Nanobody variants against a Lentilactobacillus acylphosphatase

The target is an acylphosphatase from Lentilactobacillus: MTLKTISINVTGIVQGVGFRYYTIKAARKLDLTGWVKNLPDGSVQIMATGPAEQLDQFSAVVKKSPAPAGKVTNFTINYLPYHTFDDFNVKY

The starting binder is a nanobody, numbered sequentially along its chain: QVQLQESGGGLVQAGGSLRLSCAASGSISSSSVMGWYRQAPGKQREFVAISFGGETDYAGSVKGRFTISRDNAKNTVYLQMNSLEPEDTAVYYCNVFQNLENYWGQGTQVTVSA

All structures and binding changes here are computed predictions, not measurements.

1. Is predicted binding enhanced by the V33E and E55W variant? No, it is greatly diminished. In the starting design, our first reference, CDR1's Val33 rests against the target's Tyr22 and Lys25, while CDR2's Glu55 only grazes Tyr21. The variant has no reliable docked arrangement. Burying a charge at 33 may be costly, but the bulky tryptophan could also be responsible.

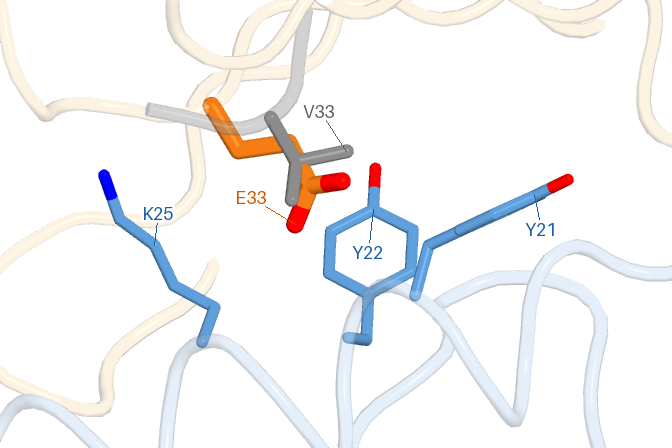
V33E beside the target's Tyr21, Tyr22 and Lys25, with the old side chain gray, the new one orange and target residues blue. Here and below, any dashes link polar atoms that lie close in one sampled model; only those that persist from model to model count as bonds in the text.

2. Would V33L likely compromise the binder's hold? Unlikely; the hold is predicted to tighten. Leucine gives up the target's Lys25 but lies against both Tyr21 and Tyr22. A longer hydrophobic side chain seems to suit this aromatic pair, even though the binder's Ile50 loses Tyr22 and its Asn102 loses its hold on Pro66 and Pro68. This variant becomes the reference.

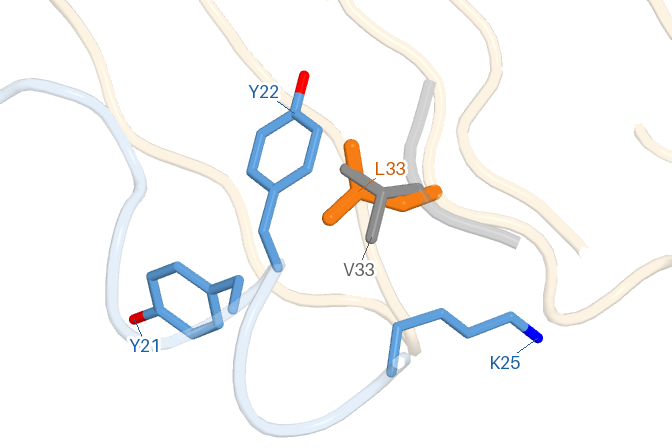
V33L with the target's Tyr21, Tyr22 and Lys25.

3. Is L100F an upgrade? No, more of a predicted sidegrade. Like leucine, phenylalanine at this CDR3 position meets the target's Ala26, Lys29 and Leu30, and it also reaches Val61. Elsewhere, the binder's Asp57 gains a salt bridge to Arg20, among other additions, while its Phe97 loses Ala26. The extra contacts bring no net benefit, so Leu100 stays.

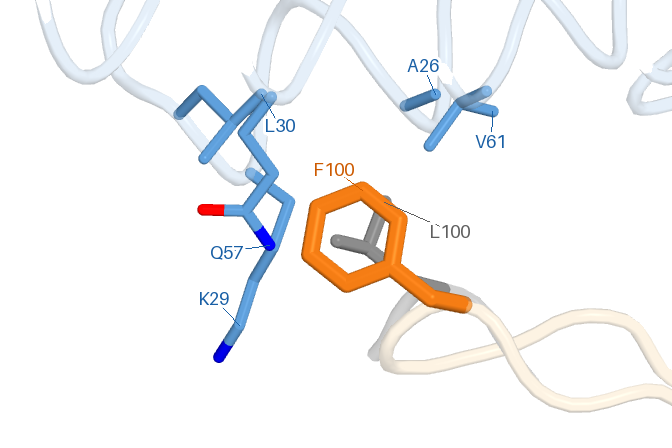
L100F with the target's Ala26, Lys29, Leu30 and Val61.

4. Do F52N and L100T together enhance predicted binding? No, it falls sharply, and the model cannot place the binder with confidence. CDR2's Phe52 had covered the target's Tyr21, Ile24 and Lys25, and Leu100 the patch around Leu30. Both replacements are smaller and more polar, so lost hydrophobic contact is a plausible cause, though their shares cannot be separated.

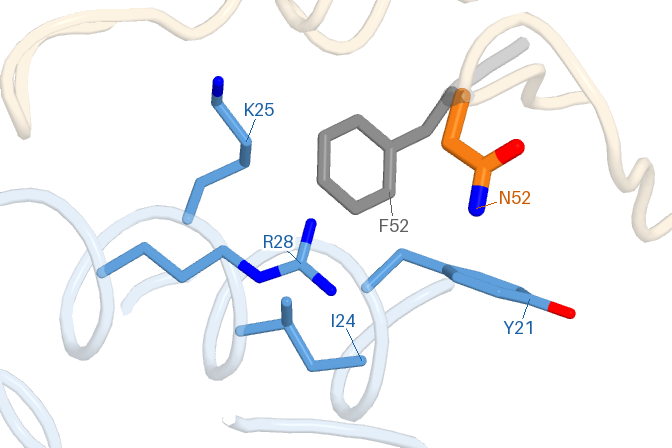
F52N with the target's Tyr21, Ile24, Lys25 and Arg28.

5. Would I50Y likely compromise the hold? Yes, severely, in the prediction. In the reference, CDR2's Ile50 sits against the target's Tyr21. With tyrosine there, no dependable complex emerges, which suggests too little room for a large, rigid ring.

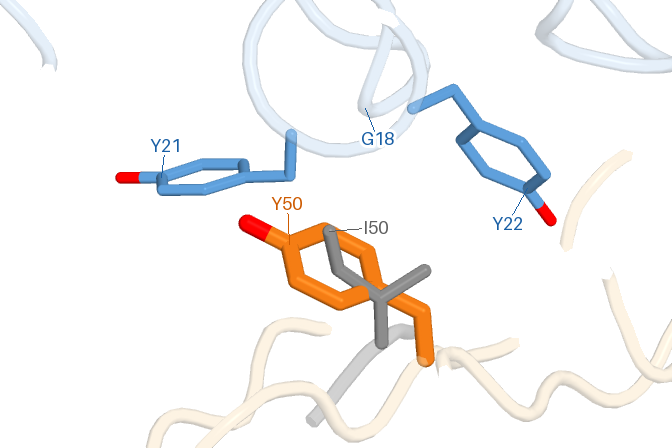
I50Y with the target's Gly18, Tyr21 and Tyr22.

6. Is N95T an upgrade? No, a large predicted downgrade, with the docking left uncertain. CDR3's Asn95 forms a hydrogen bond with the target's Tyr22. Threonine can also form hydrogen bonds, but it is shorter and branches near the backbone, so it may be unable to reach the same partner.

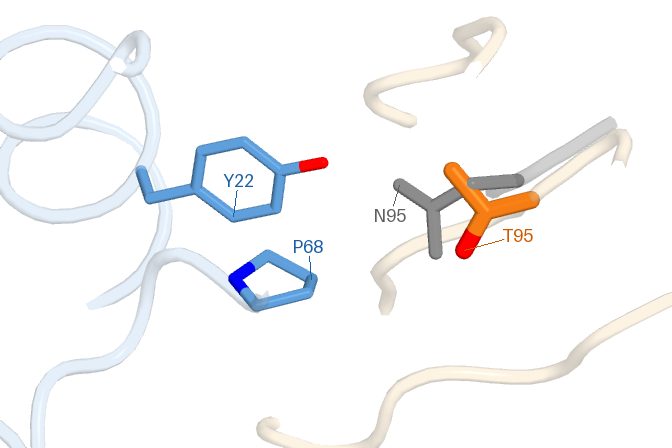
N95T with the target's Tyr22 and Pro68.

7. Does the G53D variant enhance binding? Yes, the model expects it to. CDR2's Gly53 has no lasting contact with the target, whereas aspartate forms a salt bridge with Arg28. The binder's Asp57 also settles against Tyr21. The new charge pair probably explains the gain, and this variant becomes the reference.

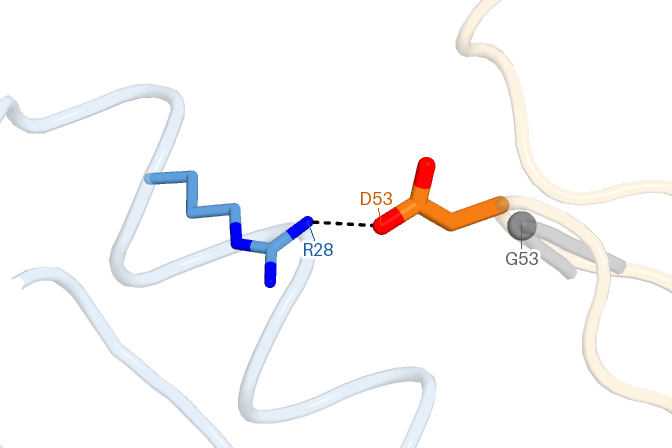
G53D with the target's Arg28.

8. Would N99D with N102H likely weaken the hold? Unlikely; the computed hold tightens. In CDR3, Asp99 turns a hydrogen bond with the target's Lys29 into a salt bridge. His102 packs against Tyr22 and Pro68 and hydrogen-bonds to the backbone of Pro66, all of which Asn102 only brushed. Either edit could supply the gain, and both join the reference.

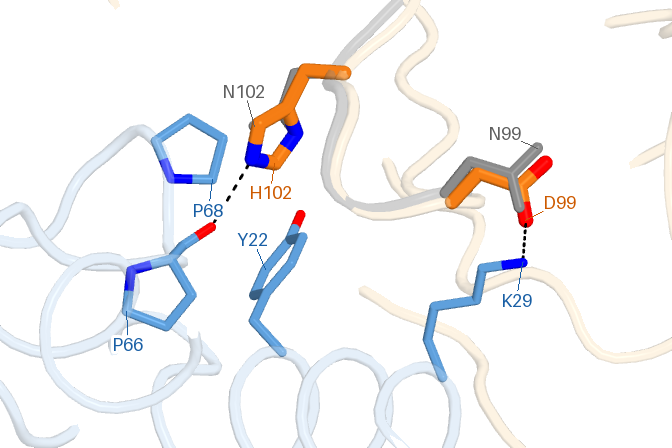
N99D and N102H with the target's Tyr22, Lys29, Pro66 and Pro68.

9. Is I50S with D53S an upgrade? No, a steep predicted downgrade. Neither serine stays in touch with the target. Position 50 loses its packing against Tyr21 and Tyr22, position 53 loses its salt bridge to Arg28, and the binder's Phe97 slips off Ala26. Serine seems too short for either job, but the costlier edit is unknown.

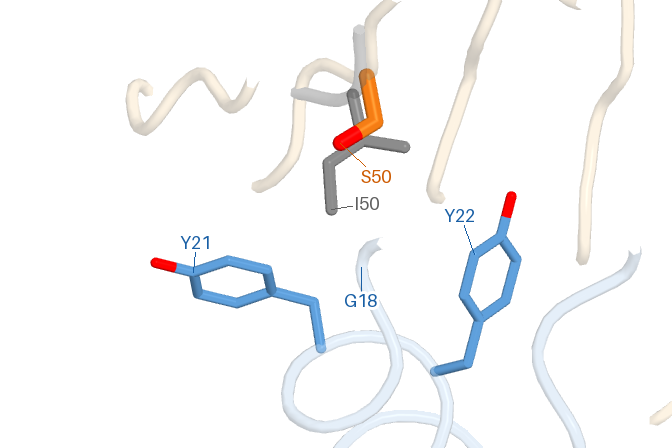
I50S with the target's Gly18, Tyr21 and Tyr22.

10. Is predicted binding enhanced by F97N? No, it is much diminished. CDR3's Phe97 spans the target's Tyr22, Lys25 and Ala26, while asparagine keeps only Tyr22. The binder's Ser31 also loses its hydrogen bonds to Lys25. A small amide apparently cannot replace the ring's broad nonpolar face on this helix.

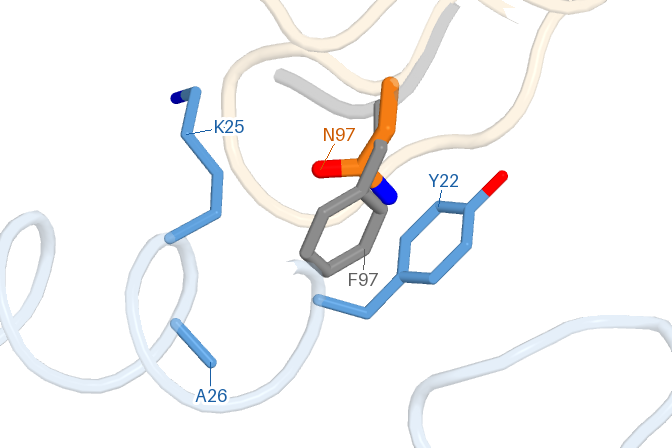
F97N with the target's Tyr22, Lys25 and Ala26.

11. Would H102I likely compromise the hold? Yes, the predicted hold is far weaker, with no trustworthy placement. Isoleucine cannot make histidine's hydrogen bond to the backbone of the target's Pro66. Yet earlier designs docked without that bond, so the branched shape may also fit poorly beside Tyr22 and Pro68.

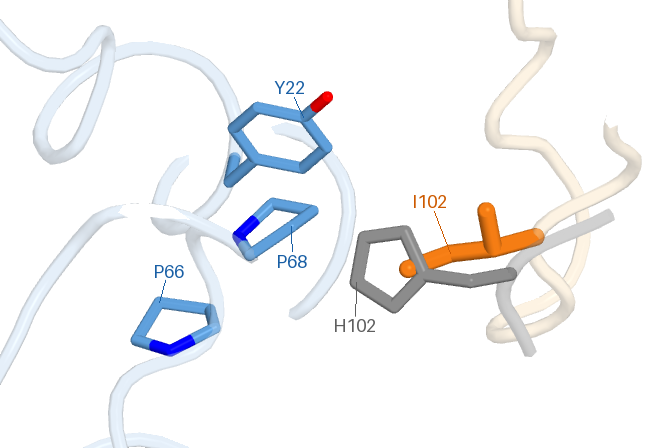
H102I with the target's Tyr22, Pro66 and Pro68.

12. Is F97Q an upgrade? No, a major downgrade in the model. Although longer than asparagine, glutamine likewise keeps the target's Tyr22 and loses Lys25 and Ala26. The binder's Leu100 also parts from Leu30. Extra reach seems no substitute for hydrophobic bulk.

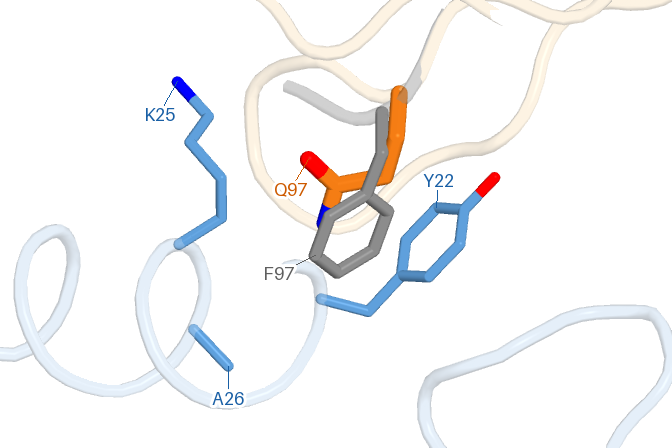
F97Q with the target's Tyr22, Lys25 and Ala26.

13. Is predicted binding enhanced by S32Y with F52Y? No, it is essentially unaltered. CDR1's position 32 only skims the target's Lys25 with either side chain. Tyr52 keeps Ile24 and Lys25 and trades Tyr21 for a hydrogen bond to Arg28, while the binder's Leu33 picks up Lys25 and its Phe47 picks up Gly18. Gains and losses may cancel, and neither edit is kept.

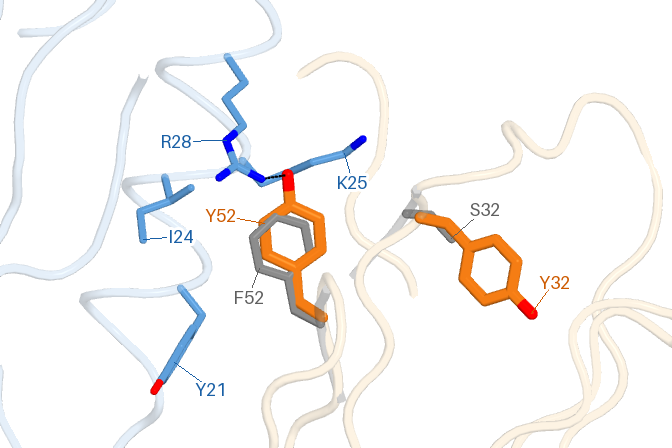
S32Y and F52Y with the target's Tyr21, Ile24, Lys25 and Arg28.

14. Would F97N with H102K likely compromise the hold? Yes, it is predicted to weaken drastically, and no convincing complex forms. The edits remove the rings that lay against the target's Tyr22, Lys25, Ala26 and Pro68. Since F97N is already very damaging alone, this says little about lysine at 102.

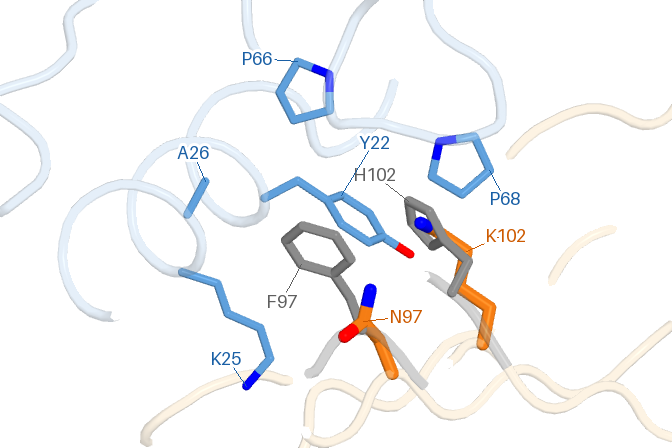
F97N and H102K with the target's Tyr22, Lys25, Ala26, Pro66 and Pro68.

15. Is D57S with H102Y an upgrade? No, a predicted downgrade. CDR2's Ser57 still meets the target's Tyr21, and Tyr102 keeps histidine's contacts while adding packing on Pro66. However, the binder's Ile50 loses Tyr22 and its Glu55 loses Tyr21. The binder may have shifted, but the contacts do not show which edit is responsible.

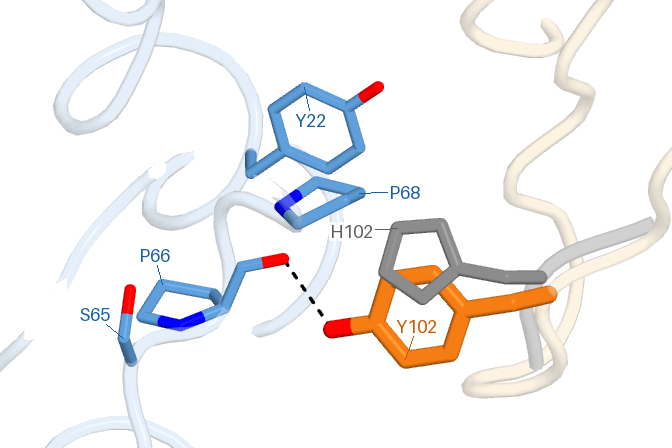
H102Y with the target's Tyr22, Ser65, Pro66 and Pro68.

16. Does F97W enhance predicted binding? No, it is diminished, though less than with the amides. Tryptophan keeps the target's Tyr22 and Lys25, reaches Val61 and Pro66, and hydrogen-bonds to Tyr22's backbone. It loses Ala26, and the binder's Glu55 leaves Tyr21. Despite its added contacts, the larger ring may fit less well than phenylalanine.

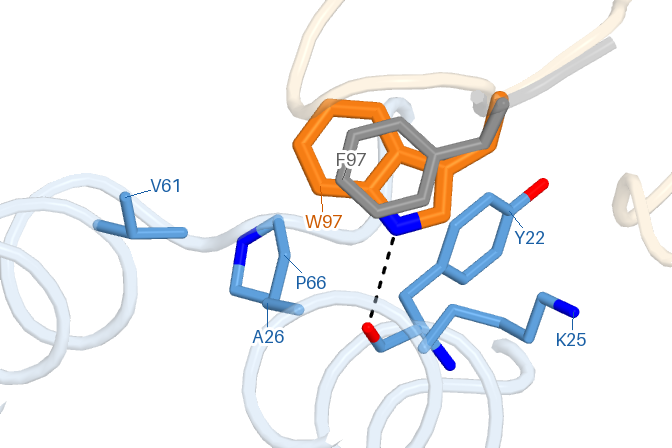
F97W with the target's Tyr22, Lys25, Ala26, Val61 and Pro66.

17. Would D57Q likely compromise the hold? Unlikely; the predicted hold stays about the same. Glutamine rests against the target's Tyr21 just as aspartate does, suggesting that this contact needs no negative charge. Asp57 stays in the binder.

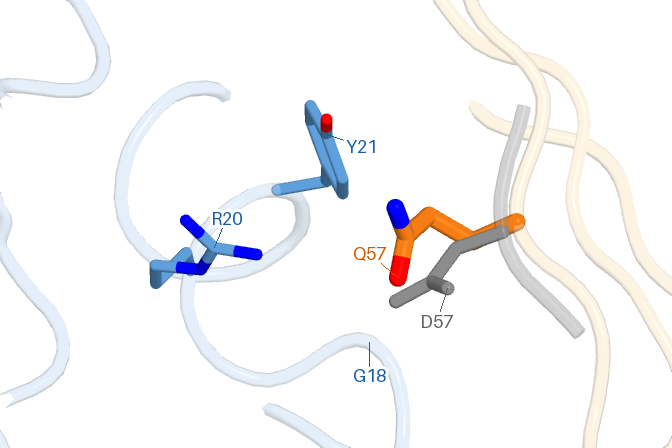
D57Q with the target's Gly18, Arg20 and Tyr21.

The best design is variant 8, which carries V33L, G53D, N99D and N102H and is predicted to bind far better than the start: QVQLQESGGGLVQAGGSLRLSCAASGSISSSSLMGWYRQAPGKQREFVAISFDGETDYAGSVKGRFTISRDNAKNTVYLQMNSLEPEDTAVYYCNVFQDLEHYWGQGTQVTVSA

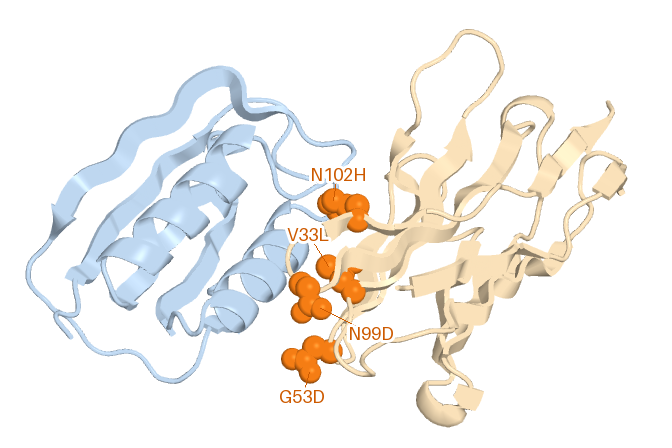
The final complex, with the target pale blue, the binder pale orange and side chains that differ from the start as orange spheres.

What does this target want from a binder? The predictions favor well-fitted hydrophobic side chains along its helix from Tyr21 to Leu30: leucine at binder position 33, isoleucine at 50, phenylalanine at 97, an aromatic ring at 52, and leucine or phenylalanine at 100. They also favor Asn95 as a hydrogen-bond partner for the target's Tyr22, and aspartate at 53 facing Arg28. Asp99, facing Lys29, and His102, beside Pro66 and Pro68, are favored as a pair.

The binder's Ser31 and framework residues Tyr37, Phe47 and Trp104 also contact the target, but were never varied. Positions 32 and 57 appear more tolerant of change. The predictions argue against amides or tryptophan at 97, tyrosine at 50, threonine at 95 and isoleucine at 102, and more tentatively against a charge at 33 or small polar residues at 50, 52 and 100.